Minibinder variants against bacterial peptide deformylase

Target, peptide deformylase: MAKLALETGKSNKILRTESRTVNDFSDPDLRKLIAEMEETLRLTENAAGLAAPQVGKNLRLFVIIPELPAKGARLPDGQESVPGKKAPTVFINAEIVKKSQKELRLDEGCLSLPGLFGIVKRAKWVKVQAQDEFGKKFKLKAEGFLSQLIQHEIDHLNGKLYVDRAEKMFKIEDDEIKEL

Starting binder: NPDDESPQGATARHLIKHADLALMVGTRRELEDARRSLQSFIEKPGSRASPGTLEAVRRSLARVEAALRALQ

No experiment stands behind these structures or binding outcomes; all are computed predictions.

The first mutant was Glu5Phe+Ala10Arg. The binder's loop residue Glu5 had formed salt bridges with target Arg105 and Lys168, and Ala10, in helix 1, had rested against target Phe117 and Phe170. Against the starting design, the pair was predicted to leave a far poorer binder. No reliable bound arrangement emerged. A long, charged side chain may have fitted badly against the aromatic rings, though the edits were not separated.

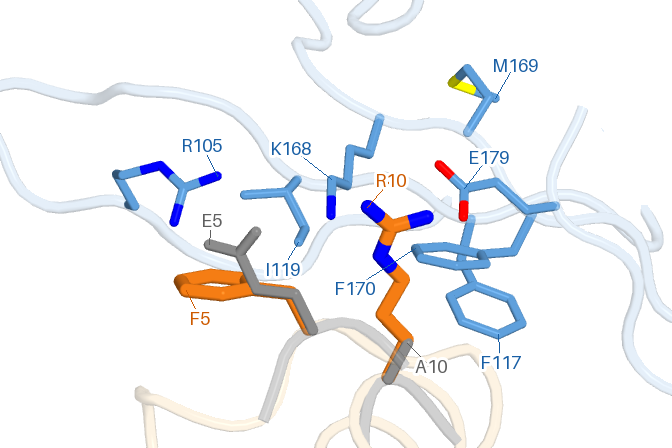
Glu5Phe+Ala10Arg laid onto the earlier pose, with old side chains gray, new ones orange, and target residues including Arg105, Phe117, Lys168 and Phe170 blue. Only one of the repeated predictions is pictured each time, with dashes for its possible hydrogen bonds; the description keeps to bonds found in a majority of the models.

Ser40Arg+Pro45Gln changed two helix 2 residues that had made no lasting contact with the target. In this mutant, the binder's predicted hold was stronger, and it became the current lead. Arg40 formed a salt bridge with target Asp175, while Gln45 hydrogen-bonded to that residue's backbone and lay against target Ile177. Binder Arg48 also paired with target Glu176. Together the edits probably anchored helix 2 on this acidic stretch.

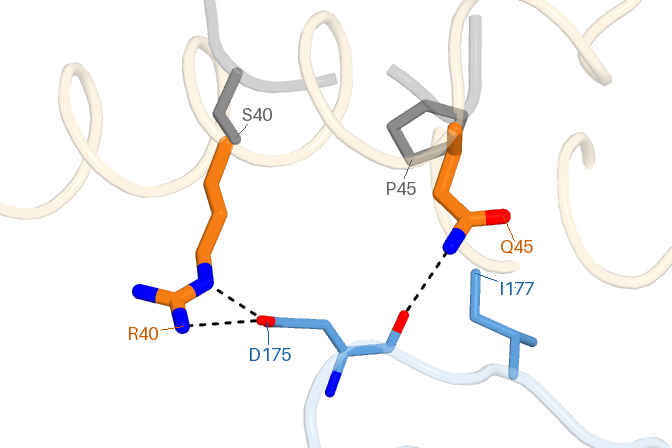
Ser40Arg+Pro45Gln beside target Asp175 and Ile177.

Leu21Ile+Arg29Trp altered both helices. Leu21, in helix 1, had touched target Asn46 and Ala48, and Arg29, in helix 2, had paired with target Glu45. Predicted affinity after these edits was reduced relative to the current lead. The binder could not be placed with confidence, so the cause stayed open: isoleucine branches closer to the backbone than leucine, and tryptophan cannot form a salt bridge.

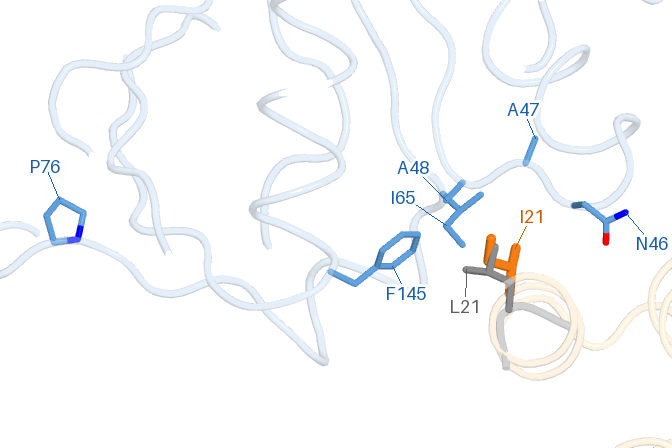
Leu21Ile among target Asn46, Ala48, Ile65 and Phe145.

Leu21Phe alone replaced the same leucine beside target Asn46 and Ala48. This mutant was predicted to bind less tightly than the current lead. The ring kept both neighbours and reached target Ala47 and Ile65, but binder Lys17 lost its contacts with the target's Asp107 backbone and Phe145, and binder Met24 left target Glu67. The extra bulk seemed to gain local contact by unseating other parts of helix 1.

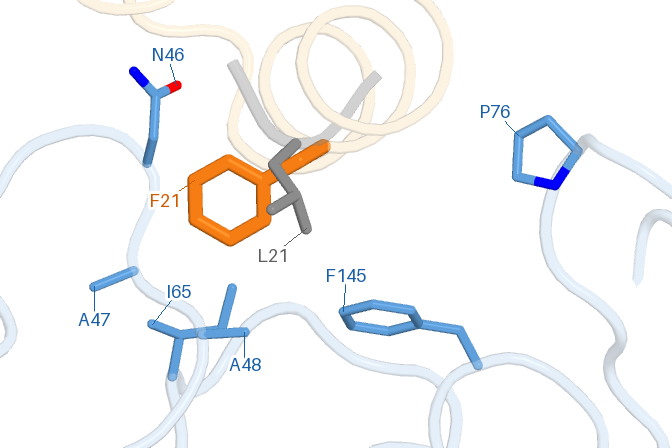
Leu21Phe with target Asn46, Ala47, Ala48 and Ile65.

Thr11Ile replaced a helix 1 threonine that had leaned on target Ile177. The modelled effect on binding was a probable wash, and the edit was not kept. Ile11 additionally reached target Phe117, and binder His14 met target Asp107, but binder Glu5 and Pro7 parted from target Lys168 and Ile177, respectively. The gains and losses may have cancelled.

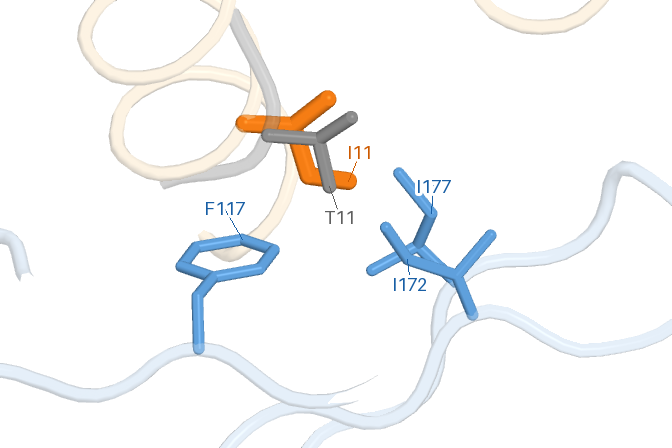
Thr11Ile near target Phe117, Ile172 and Ile177.

Arg13Asn+Gln45Leu came next. Arg13, in helix 1, had formed a salt bridge with target Asp107, and Gln45 had engaged the target's Asp175 backbone and Ile177. Under these edits, computed binding was far worse, with no dependable pose. Asparagine lacks arginine's charge and reach, and a leucine side chain cannot hydrogen-bond, so each helix may have lost a polar anchor.

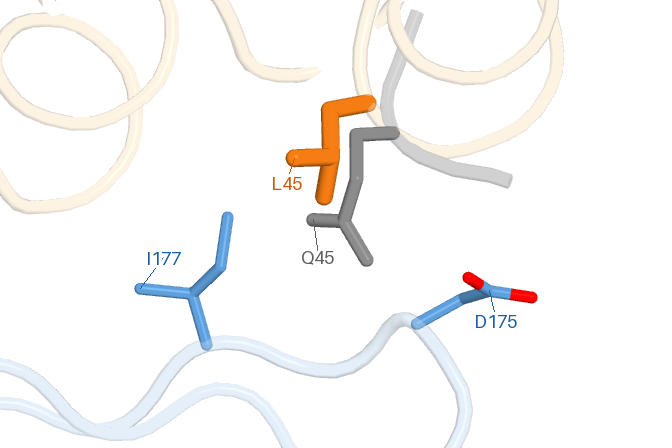
Gln45Leu next to target Asp175 and Ile177.

Glu5Phe+His18Ser changed the loop glutamate paired with target Arg105 and Lys168, and a helix 1 histidine lying against target Asn46. Against the current lead, the pair was predicted to leave binding about unchanged, and it was set aside. Phe5 settled against target Arg105 and Ile119, Ser18 only grazed target Asn46, and binder Arg48 lost its salt bridge. New packing may have offset the lost charge pairs. The tolerance of Phe5 here pointed to Ala10Arg as the likelier problem in the first mutant.

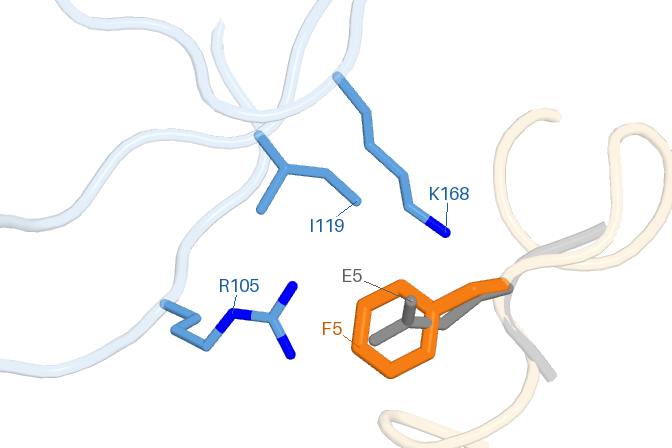
Glu5Phe with target Arg105, Ile119 and Lys168.

Leu21Val+Arg48Asn shortened the leucine touching target Asn46 and Ala48, and the helix 2 arginine paired with target Glu176. In this mutant, the binder's predicted hold was far weaker, and no trustworthy complex was obtained. Since the previous mutant had lost the Arg48 bridge without evident cost, valine's shorter reach was a plausible cause, though neither edit was isolated.

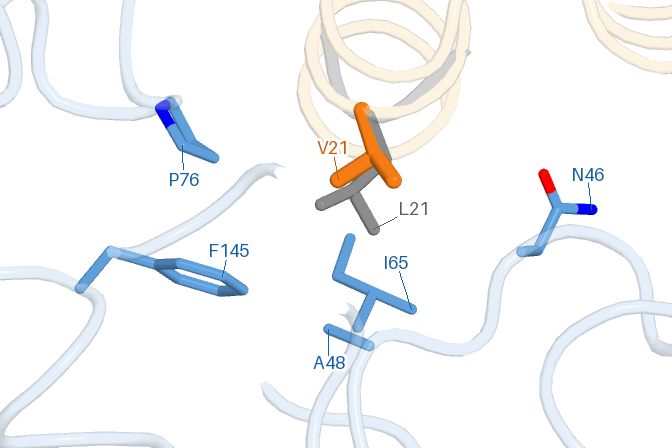
Leu21Val laid onto the earlier pose, near target Asn46, Ala48 and Ile65.

His18Ser+Arg29Tyr replaced the histidine against target Asn46 and the arginine bridging to target Glu45. Expected affinity after these edits was reduced. Ser18 and Tyr29 each touched and hydrogen-bonded to the old residue's partner. Ser18 had been tolerated alongside Phe5, so the likelier cost was trading a charge pair at target Glu45 for a neutral hydrogen bond.

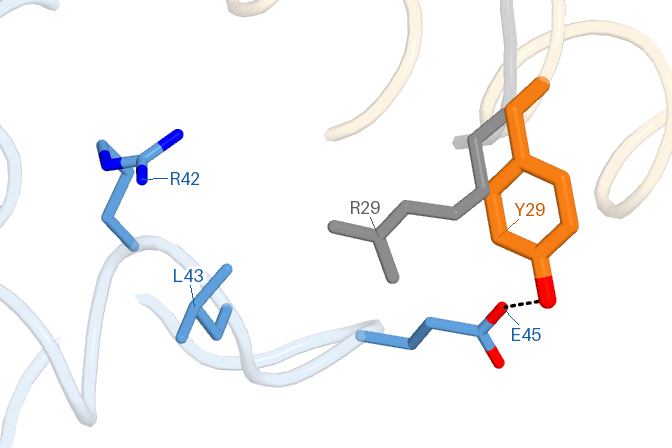
Arg29Tyr beside target Arg42, Leu43 and Glu45.

Pro7Trp+Thr11Val edited the start of helix 1, where both residues had touched target Ile177 and Pro7 had also met target Phe170. This mutant was modelled as binding less tightly than the current lead. Both positions kept those neighbours, and Trp7 added target Lys178, Glu179 and a hydrogen bond to the Ile177 backbone. However, binder Glu5 lost its salt bridges and binder Gln45 its hydrogen bond, suggesting that the large ring disturbed nearby polar contacts.

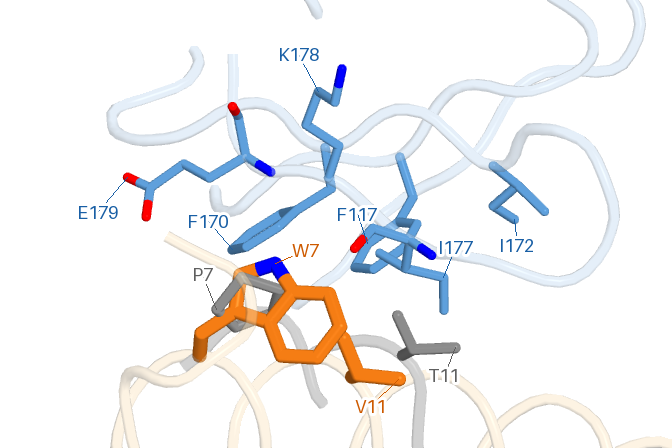
Pro7Trp+Thr11Val with target Phe170, Ile177, Lys178 and Glu179.

Lys44Arg replaced a helix 2 lysine that had only brushed target Asp175. The prediction was a probable wash, and the current lead stood. Arg44 formed a salt bridge with that aspartate, while binder Arg48 lost its bridge to target Glu176, apparently exchanging one charge pair for another.

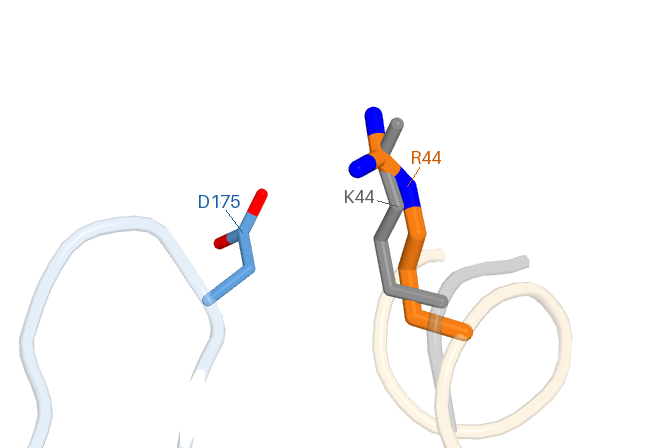
Lys44Arg beside target Asp175.

Glu30Arg reversed the charge of a helix 2 residue that had made only glancing contact with target Thr44, Glu45 and Asn46. Under this edit, predicted binding was far better, and the mutant became the current lead. Arg30 hydrogen-bonded to the backbone of target Leu41 and Ala47 and lay along target Glu45. Binder Ala10 and Thr11 also gained contact with target Phe117. The edit probably removed repulsion near the target's glutamate while supplying a long hydrogen-bond donor suited to backbone carbonyls.

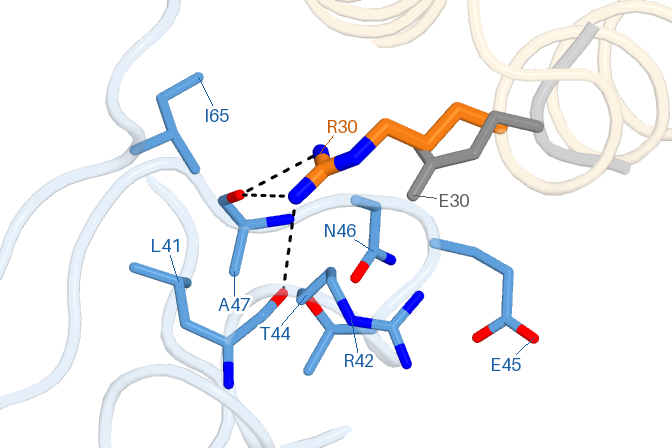
Glu30Arg among target Leu41, Thr44, Glu45, Asn46 and Ala47.

Lys44Arg was then made on this new background, where Lys44 rested against target Asp175. Against the current lead, it was predicted to leave an essentially unchanged binder, and it was not carried forward. Arg44 again formed the salt bridge, and binder Arg30 gained a hydrogen bond to target Thr44. With binder Arg40 already near that aspartate, another partner may have had little to add.

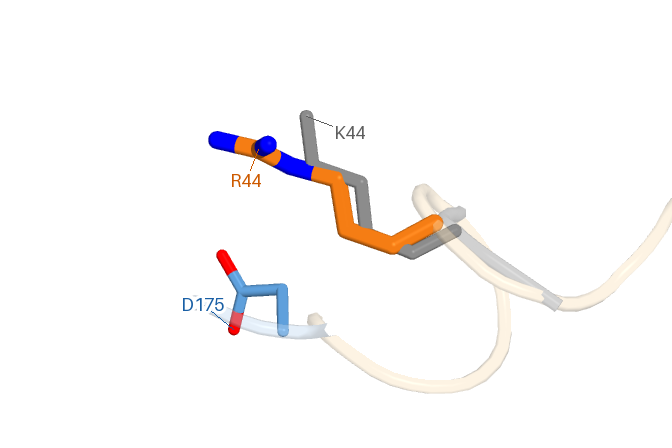
Lys44Arg and target Asp175 in close-up.

His18Gln+Asp33Ala changed the histidine against target Asn46 and a helix 2 aspartate against target Glu45. In this mutant, the computed hold on the target was stronger, making it the current lead. Both new residues kept those neighbours. Binder Arg36 took over from Arg29 as the salt-bridge partner of target Glu45, and binder Arg30 added a hydrogen bond to target Thr44. Removing another negative charge beside the glutamate plausibly helped, although Gln18 may have contributed.

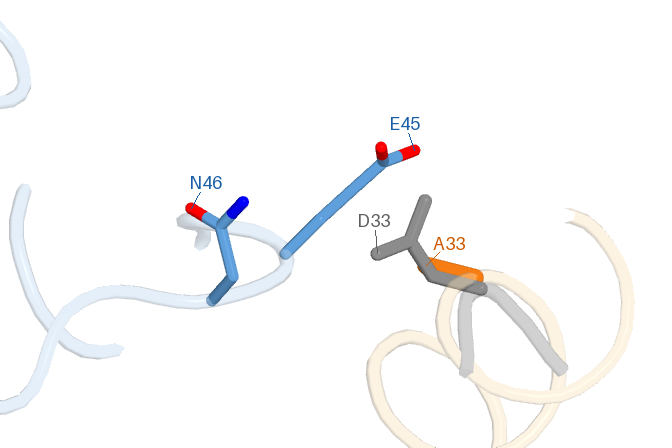
Asp33Ala near target Glu45 and Asn46.

Ala10Ile enlarged the helix 1 alanine sitting against target Phe117 and Phe170. Its computed effect was a probable wash, so alanine stayed. Ile10 kept target Phe170 and traded target Phe117 for Ile119. The site seemed to accept a larger nonpolar side chain without rewarding it.

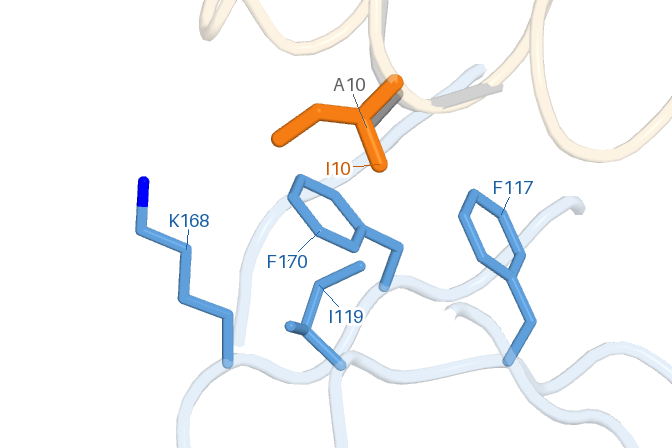
Ala10Ile with target Phe117, Ile119, Lys168 and Phe170.

Arg29Lys+Arg30Gln replaced adjacent helix 2 arginines. Arg29 had touched target Leu43, while Arg30 had hydrogen-bonded to the backbone of target Leu41, Thr44 and Ala47. This mutant was predicted to bind far less tightly than the current lead. Lys29 bonded to the target's Leu43 backbone, but Gln30 retained only the Thr44 backbone bond. Binder His14 and Lys17 also lost contacts with target Asp107, and binder Leu21 left target Ile65. Given the earlier effect of Glu30Arg alone, losing the reach and charge of Arg30 was probably the main cost.

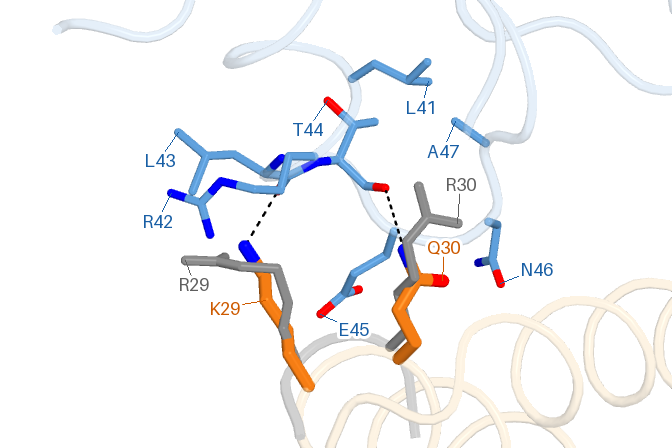
Arg29Lys+Arg30Gln beside target Leu41, Leu43, Thr44, Glu45 and Ala47.

The best design overall carried His18Gln+Glu30Arg+Asp33Ala+Ser40Arg+Pro45Gln. It had a confidently modelled interface and was predicted to bind far better than the start.

Final binder: NPDDESPQGATARHLIKQADLALMVGTRRRLEAARRSLQRFIEKQGSRASPGTLEAVRRSLARVEAALRALQ

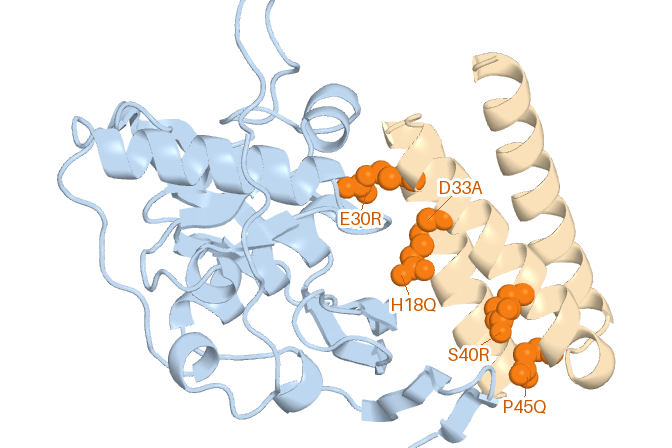
The whole final complex, with the target pale blue, the binder pale orange, and side chains that differ from the start as orange spheres.

The predictions favored a binder whose helix 2 met two acidic regions of the target with positive charges and hydrogen-bond donors. At the target's Glu45 loop, the clearest preference was arginine at binder position 30, reaching the backbone. Neutral Ala33 and Gln18 were favored as a pair, with a binder arginine at 29 or 36 bridging to the glutamate. At the target's Asp175 to Ile177 stretch, binder Arg40 and Gln45 were favored together, while arginine at 44 added nothing evident.

Along helix 1, the predictions favored keeping compact binder residues at 7, 10 and 11 against target Phe117, Phe170 and Ile177, binder Arg13, His14 and Lys17 near target Asp107, and leucine at 21 against target Ala48 and Ile65. They argued against acidic side chains facing target Glu45 and against replacing binder Leu21, since every mutant that did so fared worse. On the less direct evidence of paired edits, they also disfavored tryptophan at 7, arginine at 10 and aromatic residues at 29. Added local contact was no advantage when it came at the expense of polar anchors elsewhere.